Nanobody mutations against a SnoaL-like protein from Microbispora

This site on a SnoaL-like domain-containing protein from Microbispora poses a problem of mixed chemistry. Prolines and other nonpolar residues offer surface to bury, but among them lie acidic side chains and backbone groups that need polar partners when water is displaced.

The target sequence is: MDVVDRYFSAYNAHDLDALMGCYCAKPVAVGPGGPAEGRSDVASYHTAIWQAFPDVHVTVLQKVVDGEATAVTAVGTGRHTGPFPLTTGDVLQNTGRYVSVRCCWFFTVQDGLIVNQQVFYDQLELYLQLGLPLSRLGP

The starting binder, a nanobody, is: QWQLVESGGGLVQAGGSLRLSCTASGFTFRINIMGWYRQTAGNEREWVAFISIGGKTVYADSVKGRFTISRDNAKNTVYLQMNSLKPEDTAVYYCAAQEHGRFAWSWGQGTPVTVSS

A model of the two together, with the target as the first chain:
């Protein structure tokens, strides 16, 4: 069970201590909402997700390991019941909507710890599943 | 480097009022959302209220109608007016800010609020 397997186990358990144990001293995590730099930011990034979607679960579909790189395809599911920041600068309160979004994760692993991760998903697909009109998704 | 400086916490009797403020400085980009979390002993930190730079507000159900959030964009300052306080409002209140282009929250050091019966 490598560090990426431990990461998703901790993520799905919503276990912040176990999750942070997967990261190096100065990690970087980047998603469509922007970067999280350093352990404090990375922790806050994940707790913000768990707050917005208290039942969020990531189902790993495929995993490819090549040297320091690990790529994962996955599906993220959850119900939106807490505050969720939008890229427009607004905050979306509890819609009750269920989401199912395909994701791709790219990890850089050094000395058994995650030093960098990126997550990719279609933000438009997510926002439409949350019931947001296209007019609220623009600049 | 960035700072969030809270003030206004203290001891107040049930039914009373208290006004918290928090001033942000040193951020690179505009602060899209400001607000407040609180944490009671033995529990996880919970959100209380947020306000966007455009003035849109959200409140936790437990505080709706009693708390009012506002902000002064020119001063990067957020306020929380807490009225009709109850003993269950006792917590450490943390200022929170979300800088444009970042999903993660920045948090202040916290200001304790005690509501006595």
């Amino acid at each position: 069970m490598d560090v990426v397997d431990r990461y998703f186990s901790a993520y799905n358990a919503h276990d912040l201590d176990a999750l942070m144990g997967c990261y190096c001293a100065k990690p970087v995590a980047v998603g469509p909402g922007g970067p999280a730099e350093g352990r404090s930011d990375v922790a806050s990034y994940h707790t913000a997700i768990w707050q917005a979607f208290p039942d969020v679960h990531v189902t790993v579909l495929q995993k490819v390991v090549d040297g320091e790189a690990t790529a994962v395809t996955a599906v993220g599911t959850g119900r939106h019941t807490g505050p969720f920041p939008l890229t427009t600068g607004d905050v979306l309160q509890n819609t009750g909507r269920y989401v199912s979004v395909r994701c791709c994760w790219f990890f850089t692993v050094q000395d058994g710890l995650i030093v960098n991760q990126q997550v990719f998903y279609d933000q438009l697909e997510l926002y439409l599943q949350l019931g947001l009109p296209l007019s609220r998704l623009g600049p | 480097q960035w700072q969030l400086v809270e003030s206004g916490g203290g001891l107040v009797q049930a039914g009373g009022s208290l006004r918290l403020s928090c001033t942000a400085s040193g951020f690179t980009f505009r602060i899209n959302i400001m607000g407040w979390y609180r944490q009671t002993a033995g529990n996880e930190r919970e959100w209380v209220a947020f306000i966007s730079i455009g003035g849109k507000t959200v409140y936790a159900d437990s505080v709706k109608g009693r708390f009012t959030i506002s902000r002064d964009n020119a001063k990067n300052t957020v306020y929380l007016q807490m009225n009709s306080l109850k003993p269950e409002d006792t917590a450490v209140y943390y200022c929170a800010a979300q800088e444009h282009g970042r999903f993660a929250w920045s948090w202040g050091q916290g200001t304790p609020v005690t509501v006595s019966s």

Nothing here is measured in a binding experiment; structures and outcomes alike come from a prediction model. Residues are numbered sequentially along each chain, not by an antibody scheme. Each round mutates the parent sequence, meaning the best binder so far, and is compared with it.

In round 1, what does F50L/Y59D/R102S do to binding?

Prediction: It greatly impairs binding. In the parent sequence, Phe50 rests on target Pro83, Tyr59 grazes target Gln93, and Arg102 forms a salt bridge with target Asp41. The variant cannot be placed reliably on the target. Losing an aromatic contact and a charge pair together may be responsible, and the mutations are dropped.

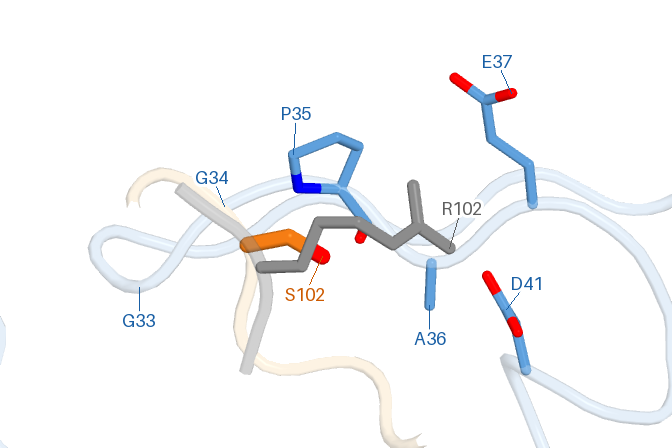
R102S is overlaid on the parent pose near target Glu37 and Asp41, with the old side chain gray, the new one orange and target residues blue. The close-ups each come from a single predicted structure, whose polar contacts are dashed; a bond that most other predictions lack is treated as absent in the text.

Does I33A/V58S/G101N, in round 2, weaken or strengthen binding?

Prediction: It weakens binding sharply, so the parent sequence stays. Binder Ile33 normally covers target Pro85 and Val91, Val58 meets target Val91 and Gln93, and Gly101 skims target Gly33 to Pro35. No dependable bound structure emerges, plausibly because alanine and serine are too small to cover the nonpolar surface around target Val91.

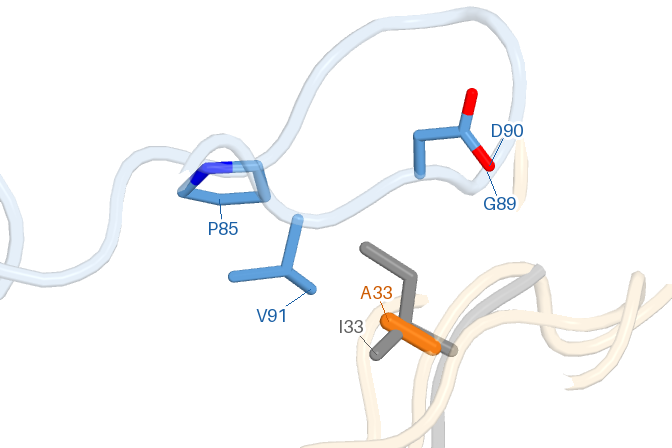
I33A is shown with target Pro85, Gly89, Asp90 and Val91.

Does F50I/H100Y/G101L improve binding in round 3, or is it a liability?

Prediction: It is a severe liability and is discarded. Isoleucine removes the ring that lies on target Pro83, while larger side chains replace His100 and Gly101, which only brush target Thr87 and Gly33 to Pro35, respectively. With the variant's position uncertain, lost packing and loop crowding are both possible causes.

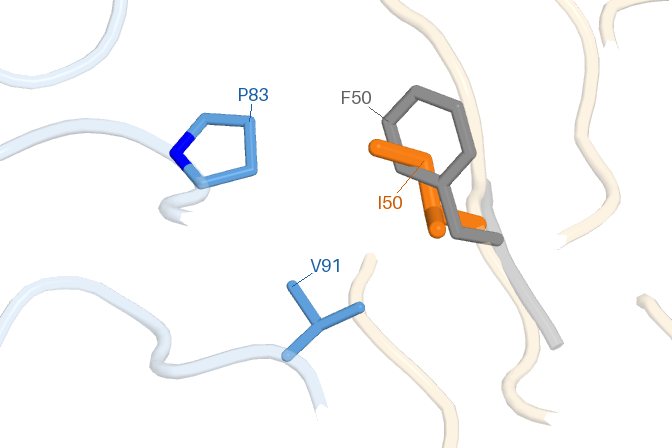
F50I is shown with target Pro83 and Val91.

In plain terms, does round 4's N32L/Q98W/W105F help or harm binding?

Prediction: It helps, and this variant becomes the parent sequence. In the binder's third binding loop, CDR3, Trp98 keeps glutamine's contact with target Pro85 and also reaches Ala48. Phe105 retains the backbone hydrogen bond to target Ser44 and shifts its packing from Pro85 to Ser44 and Ala48. Leu32 gives up asparagine's contact with target Gly89.

Elsewhere, binder Ile53 gains a backbone hydrogen bond with target Gly89, and binder Lys56 no longer sits near the like charge of target Arg136. Better nonpolar coverage of the target helix may contribute, but no single mutation can take the credit.

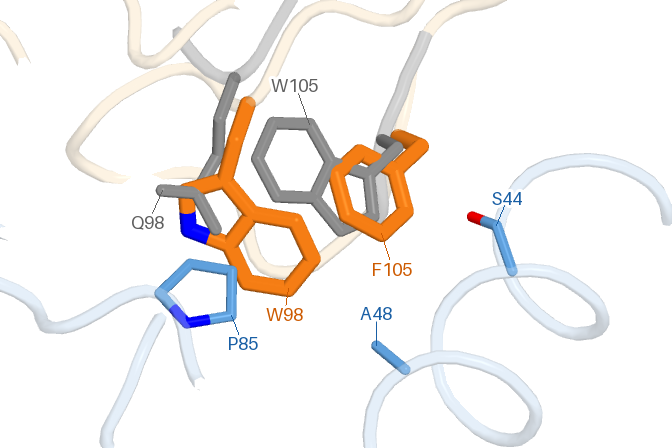
W105F and Q98W are shown with target Ser44, Ala48 and Pro85.

How does I33A/I53R/H100R affect the bound state in round 5?

Prediction: The bound state is strongly destabilised, and the mutations are rejected. In the parent sequence, Ile33 touches target Pro85, Gly89 and Val91, Ile53 lies against target Gly89, and His100 hydrogen-bonds to the backbone of target Thr87. The variant has no convincing placement. Long, charged arginines and a small alanine probably substitute poorly for these contacts.

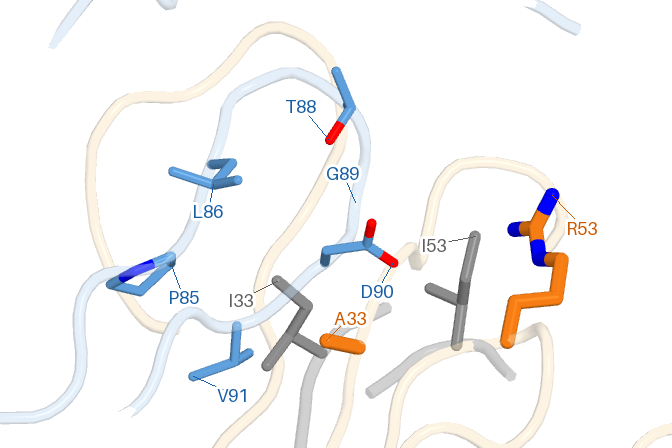
I33A and I53R are shown with target Pro85, Gly89 and Val91.

Is W98Y/F103L/A104P, in round 6, good or bad news for binding?

Prediction: Binding suffers badly, and the parent sequence stands. Its Phe103 nestles among target Gly33, Gly34, Tyr45 and Ile49, with Trp98 on target Ala48 and Pro85, and Ala104 on target Asp41. The new contacts cannot be trusted, but leucine may underfill the ring's space and proline may distort CDR3.

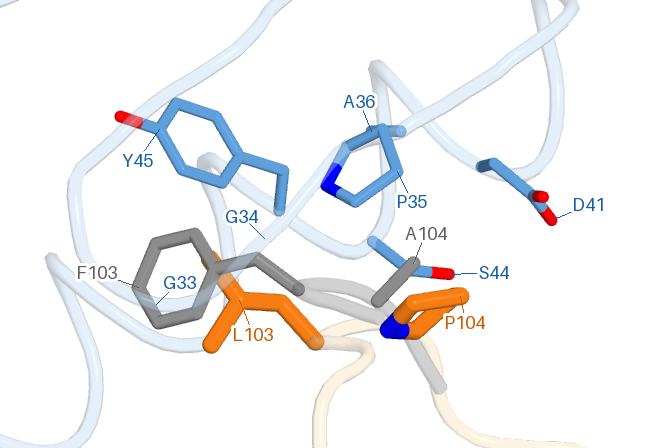
F103L and A104P are shown with target Gly33, Pro35, Asp41 and Tyr45.

What does round 7's S52D/V58T/R102K do to binding?

Prediction: It impairs binding and is not kept. In the CDR2 loop, Asp52 touches target Asp90 as serine does, but brings two negative charges together. Thr58 preserves the contact with target Gln93, and Lys102 the salt bridge with target Asp41. Repulsion is therefore the likeliest explanation.

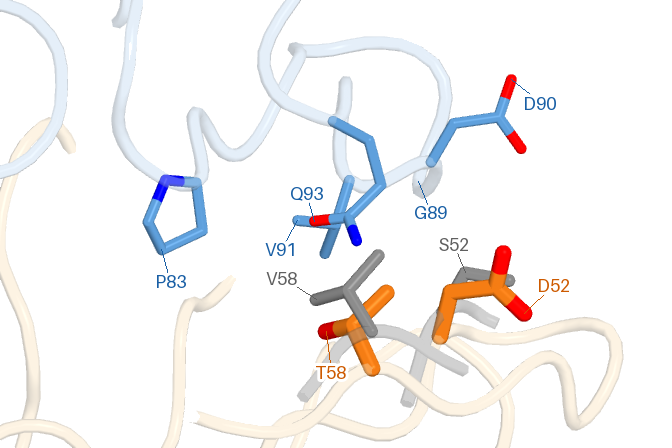
S52D and V58T are shown with target Asp90, Val91 and Gln93.

In round 8, does G101Q/R102K/A104Y weaken or strengthen binding?

Prediction: It weakens binding, leaving the parent sequence in place. Where Ala104 touches only target Asp41, tyrosine hydrogen-bonds to it and also reaches Ala36, Ser44 and Tyr45. However, binder Lys102 loses the Asp41 salt bridge, and Gln101, like glycine, makes only glancing contact. Since lysine keeps that bridge in round 7, the tyrosine may be displacing it here.

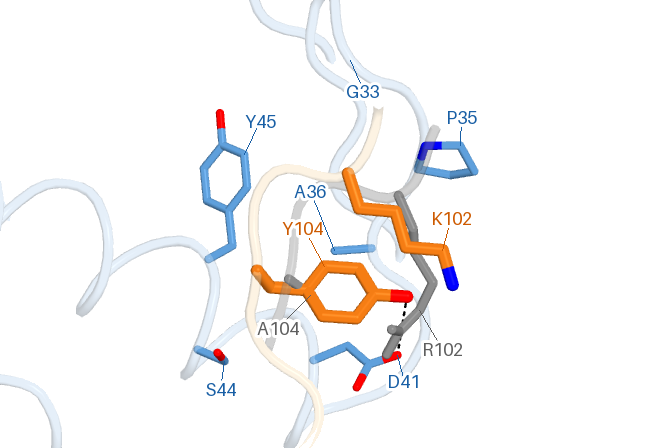
A104Y and R102K are shown with target Ala36, Asp41, Ser44 and Tyr45.

Is I53S/W98F/A104P an improvement or a liability in round 9?

Prediction: It is a major liability and is set aside. Ser53 keeps the backbone bond with target Gly89 but exchanges packing for another hydrogen bond. Phe98 holds target Pro85 without reaching Ala48, and Pro104 shifts from target Asp41 to Ser44 and Tyr45. Binder Arg102 loses its salt bridge and Phe105 its backbone bond to target Ser44, suggesting that rigid proline disturbs its neighbours.

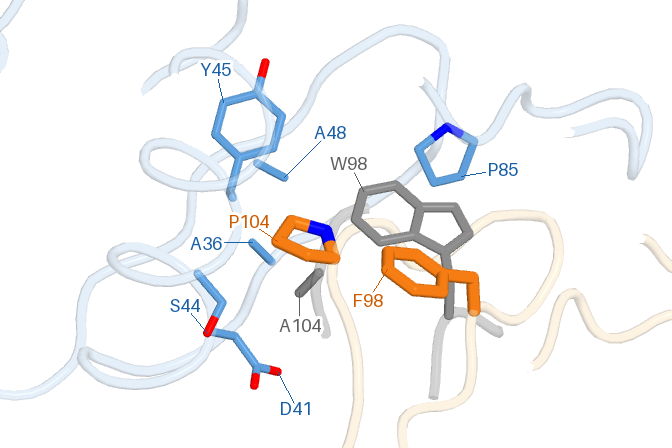
A104P and W98F are shown with target Asp41, Ser44, Tyr45 and Pro85.

Does W98M/E99R/A104H help or harm binding in round 10?

Prediction: It helps, and all three mutations enter the parent sequence. His104 extends alanine's contact with target Asp41 to Ala36, Ser44 and Tyr45. Met98 keeps target Pro85 but releases Ala48, and neither residue at binder position 99 engages the target consistently. Binder Lys56 gains a hydrogen bond to the backbone of target Val91, though it again nears target Arg136. Histidine's broader packing may help offset another change, the loss of binder Arg102's salt bridge.

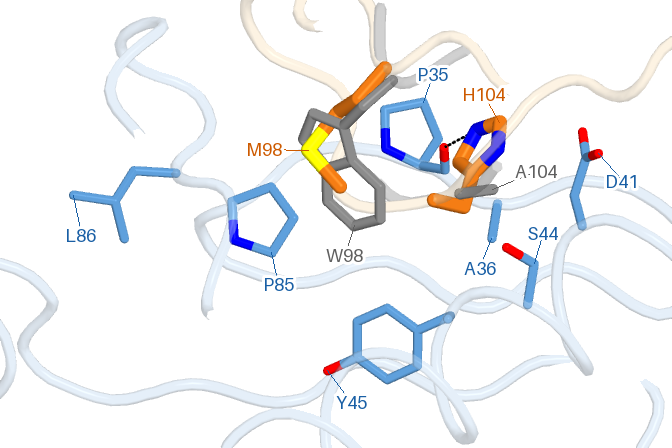
A104H and W98M are shown with target Ala36, Asp41, Tyr45 and Pro85.

What is the impact of round 11's L32N/F105W on the bound state?

Prediction: The bound state is stabilised, so these two starting residues return to the parent sequence. Binder position 32 has no lasting contact before or after. Trp105 keeps the backbone bond to target Ser44 but lacks phenylalanine's contact with Pro85. These local contacts do not explain the gain. It may be indirect, as binder Arg102 now pairs with target Glu37 and binder Lys56 is clear of target Arg136.

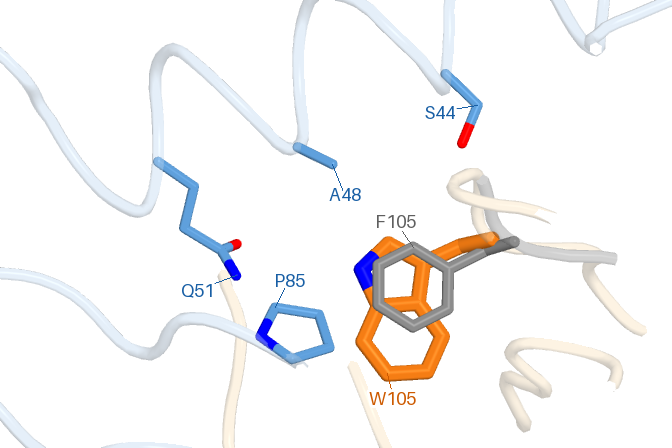
F105W is shown with target Ser44, Ala48, Gln51 and Pro85.

Is round 12's I53V/V58I/G101E good or bad news for binding?

Prediction: Binding suffers greatly, and the variant is dropped. Val53 preserves the contacts with target Gly89, Ile58 adds target Pro83 to Val91 and Gln93, and Glu101 still only skims target Gly33 to Pro35. Yet binder Arg102 loses target Glu37, while binder Lys56 loses its bond to target Val91 and approaches Arg136. An added negative charge may unsettle the neighbouring salt bridge.

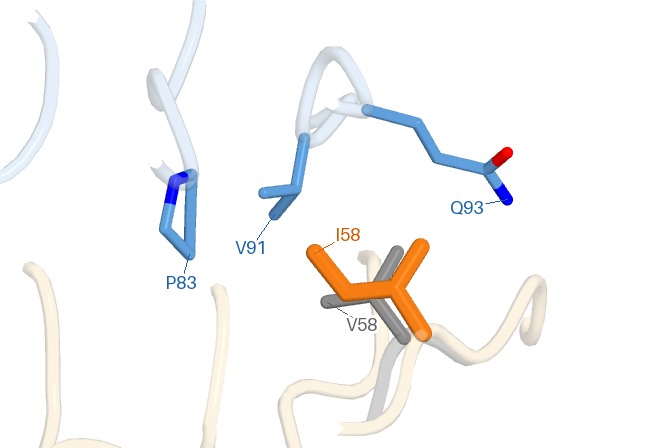
V58I is shown with target Pro83, Val91 and Gln93.

In round 13, what does V58D/H104A/W105F do to binding?

Prediction: It impairs binding severely and is rejected, with no reliable complex to inspect. Aspartate puts a charge where Val58 meets target Val91 and Gln93, and alanine removes the His104 ring from target Ala36, Asp41, Ser44 and Tyr45. Position 105 bonds to target Ser44 through its backbone. Because Ala104 and Phe105 both occur in an earlier parent sequence, Asp58 is the main suspect.

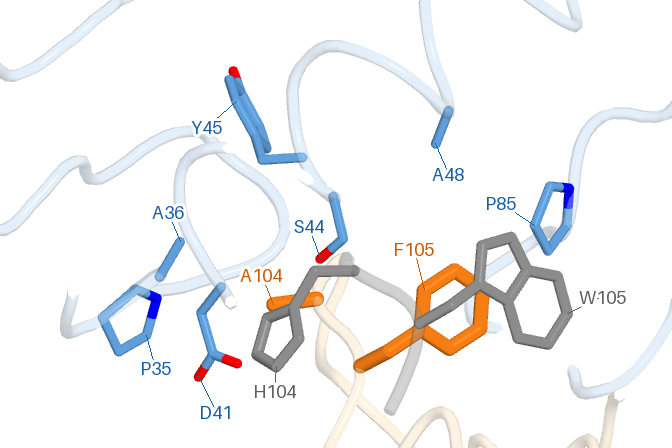
H104A and W105F are shown with target Asp41, Ser44, Tyr45 and Ala48.

Does K56D/G101L weaken or strengthen binding in round 14?

Prediction: It weakens binding greatly, so the parent sequence holds. Asp56 loses lysine's hydrogen bond to the backbone of target Val91, probably because a carboxylate cannot donate one. Leu101 exchanges glycine's light touch on target Gly33 to Pro35 for a backbone bond with target Thr87, which may reflect a costly shift of the loop.

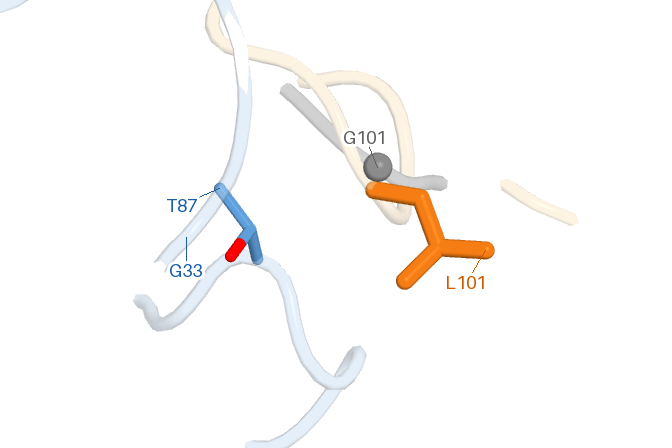
G101L is shown with target Gly33 and Thr87.

Does M98K/H104P/W105F improve binding in round 15, or is it a liability?

Prediction: It is a serious liability and is not carried forward. Lysine introduces charge where Met98 rests on target Pro85. Proline replaces the broadly packed His104, beside the backbone bond from binder position 105 to target Ser44. Either could disrupt CDR3, though the variant's placement is too uncertain to tell.

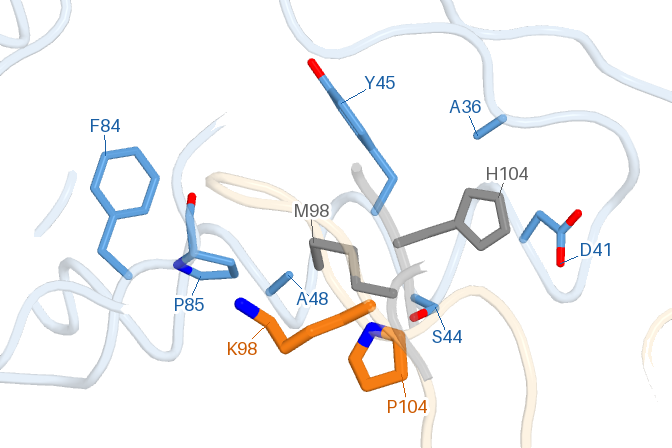
H104P and M98K are overlaid on the parent pose near target Asp41, Ser44, Tyr45 and Pro85.

The best design overall comes from round 11. It differs from the start by Q98M/E99R/A104H and is predicted to bind far better, with a confidently modelled interface.

Its sequence is: QWQLVESGGGLVQAGGSLRLSCTASGFTFRINIMGWYRQTAGNEREWVAFISIGGKTVYADSVKGRFTISRDNAKNTVYLQMNSLKPEDTAVYYCAAMRHGRFHWSWGQGTPVTVSS

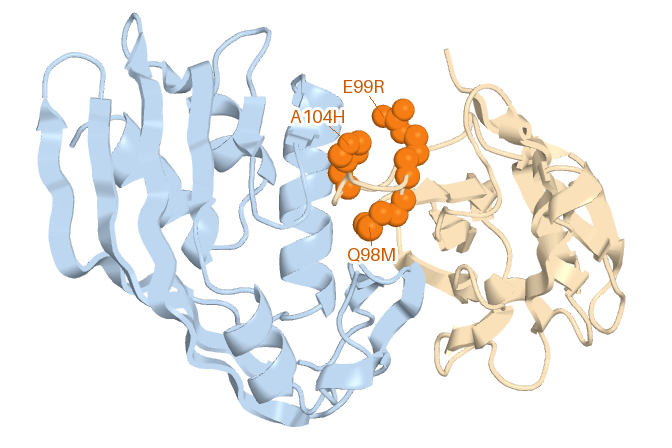
The final complex is shown with the target pale blue, the binder pale orange and the side chains that differ from the start as orange spheres.

The predictions favor nonpolar cover for target Pro83, Pro85 and Val91, supplied by binder Ile33, Trp47, Phe50, Val58 and Met98. Against the target helix they favor rings: binder Phe103 at target Tyr45, Ala48 and Ile49, His104 at target Asp41 and Ser44, and Tyr37 hydrogen-bonded to target Gln51. Binder Ile53 and Trp105 add backbone hydrogen bonds, while the long, basic side chains of Lys56 and Arg102 reach the target's Val91 backbone and Glu37, respectively.

The predictions disfavor shrinking binder Ile33, Phe50 or Phe103, replacing Gly101, putting proline at 104, or adding aspartate to CDR2, which faces the target strand bearing Asp90. Every round changes several residues, so these preferences remain inferences from combinations.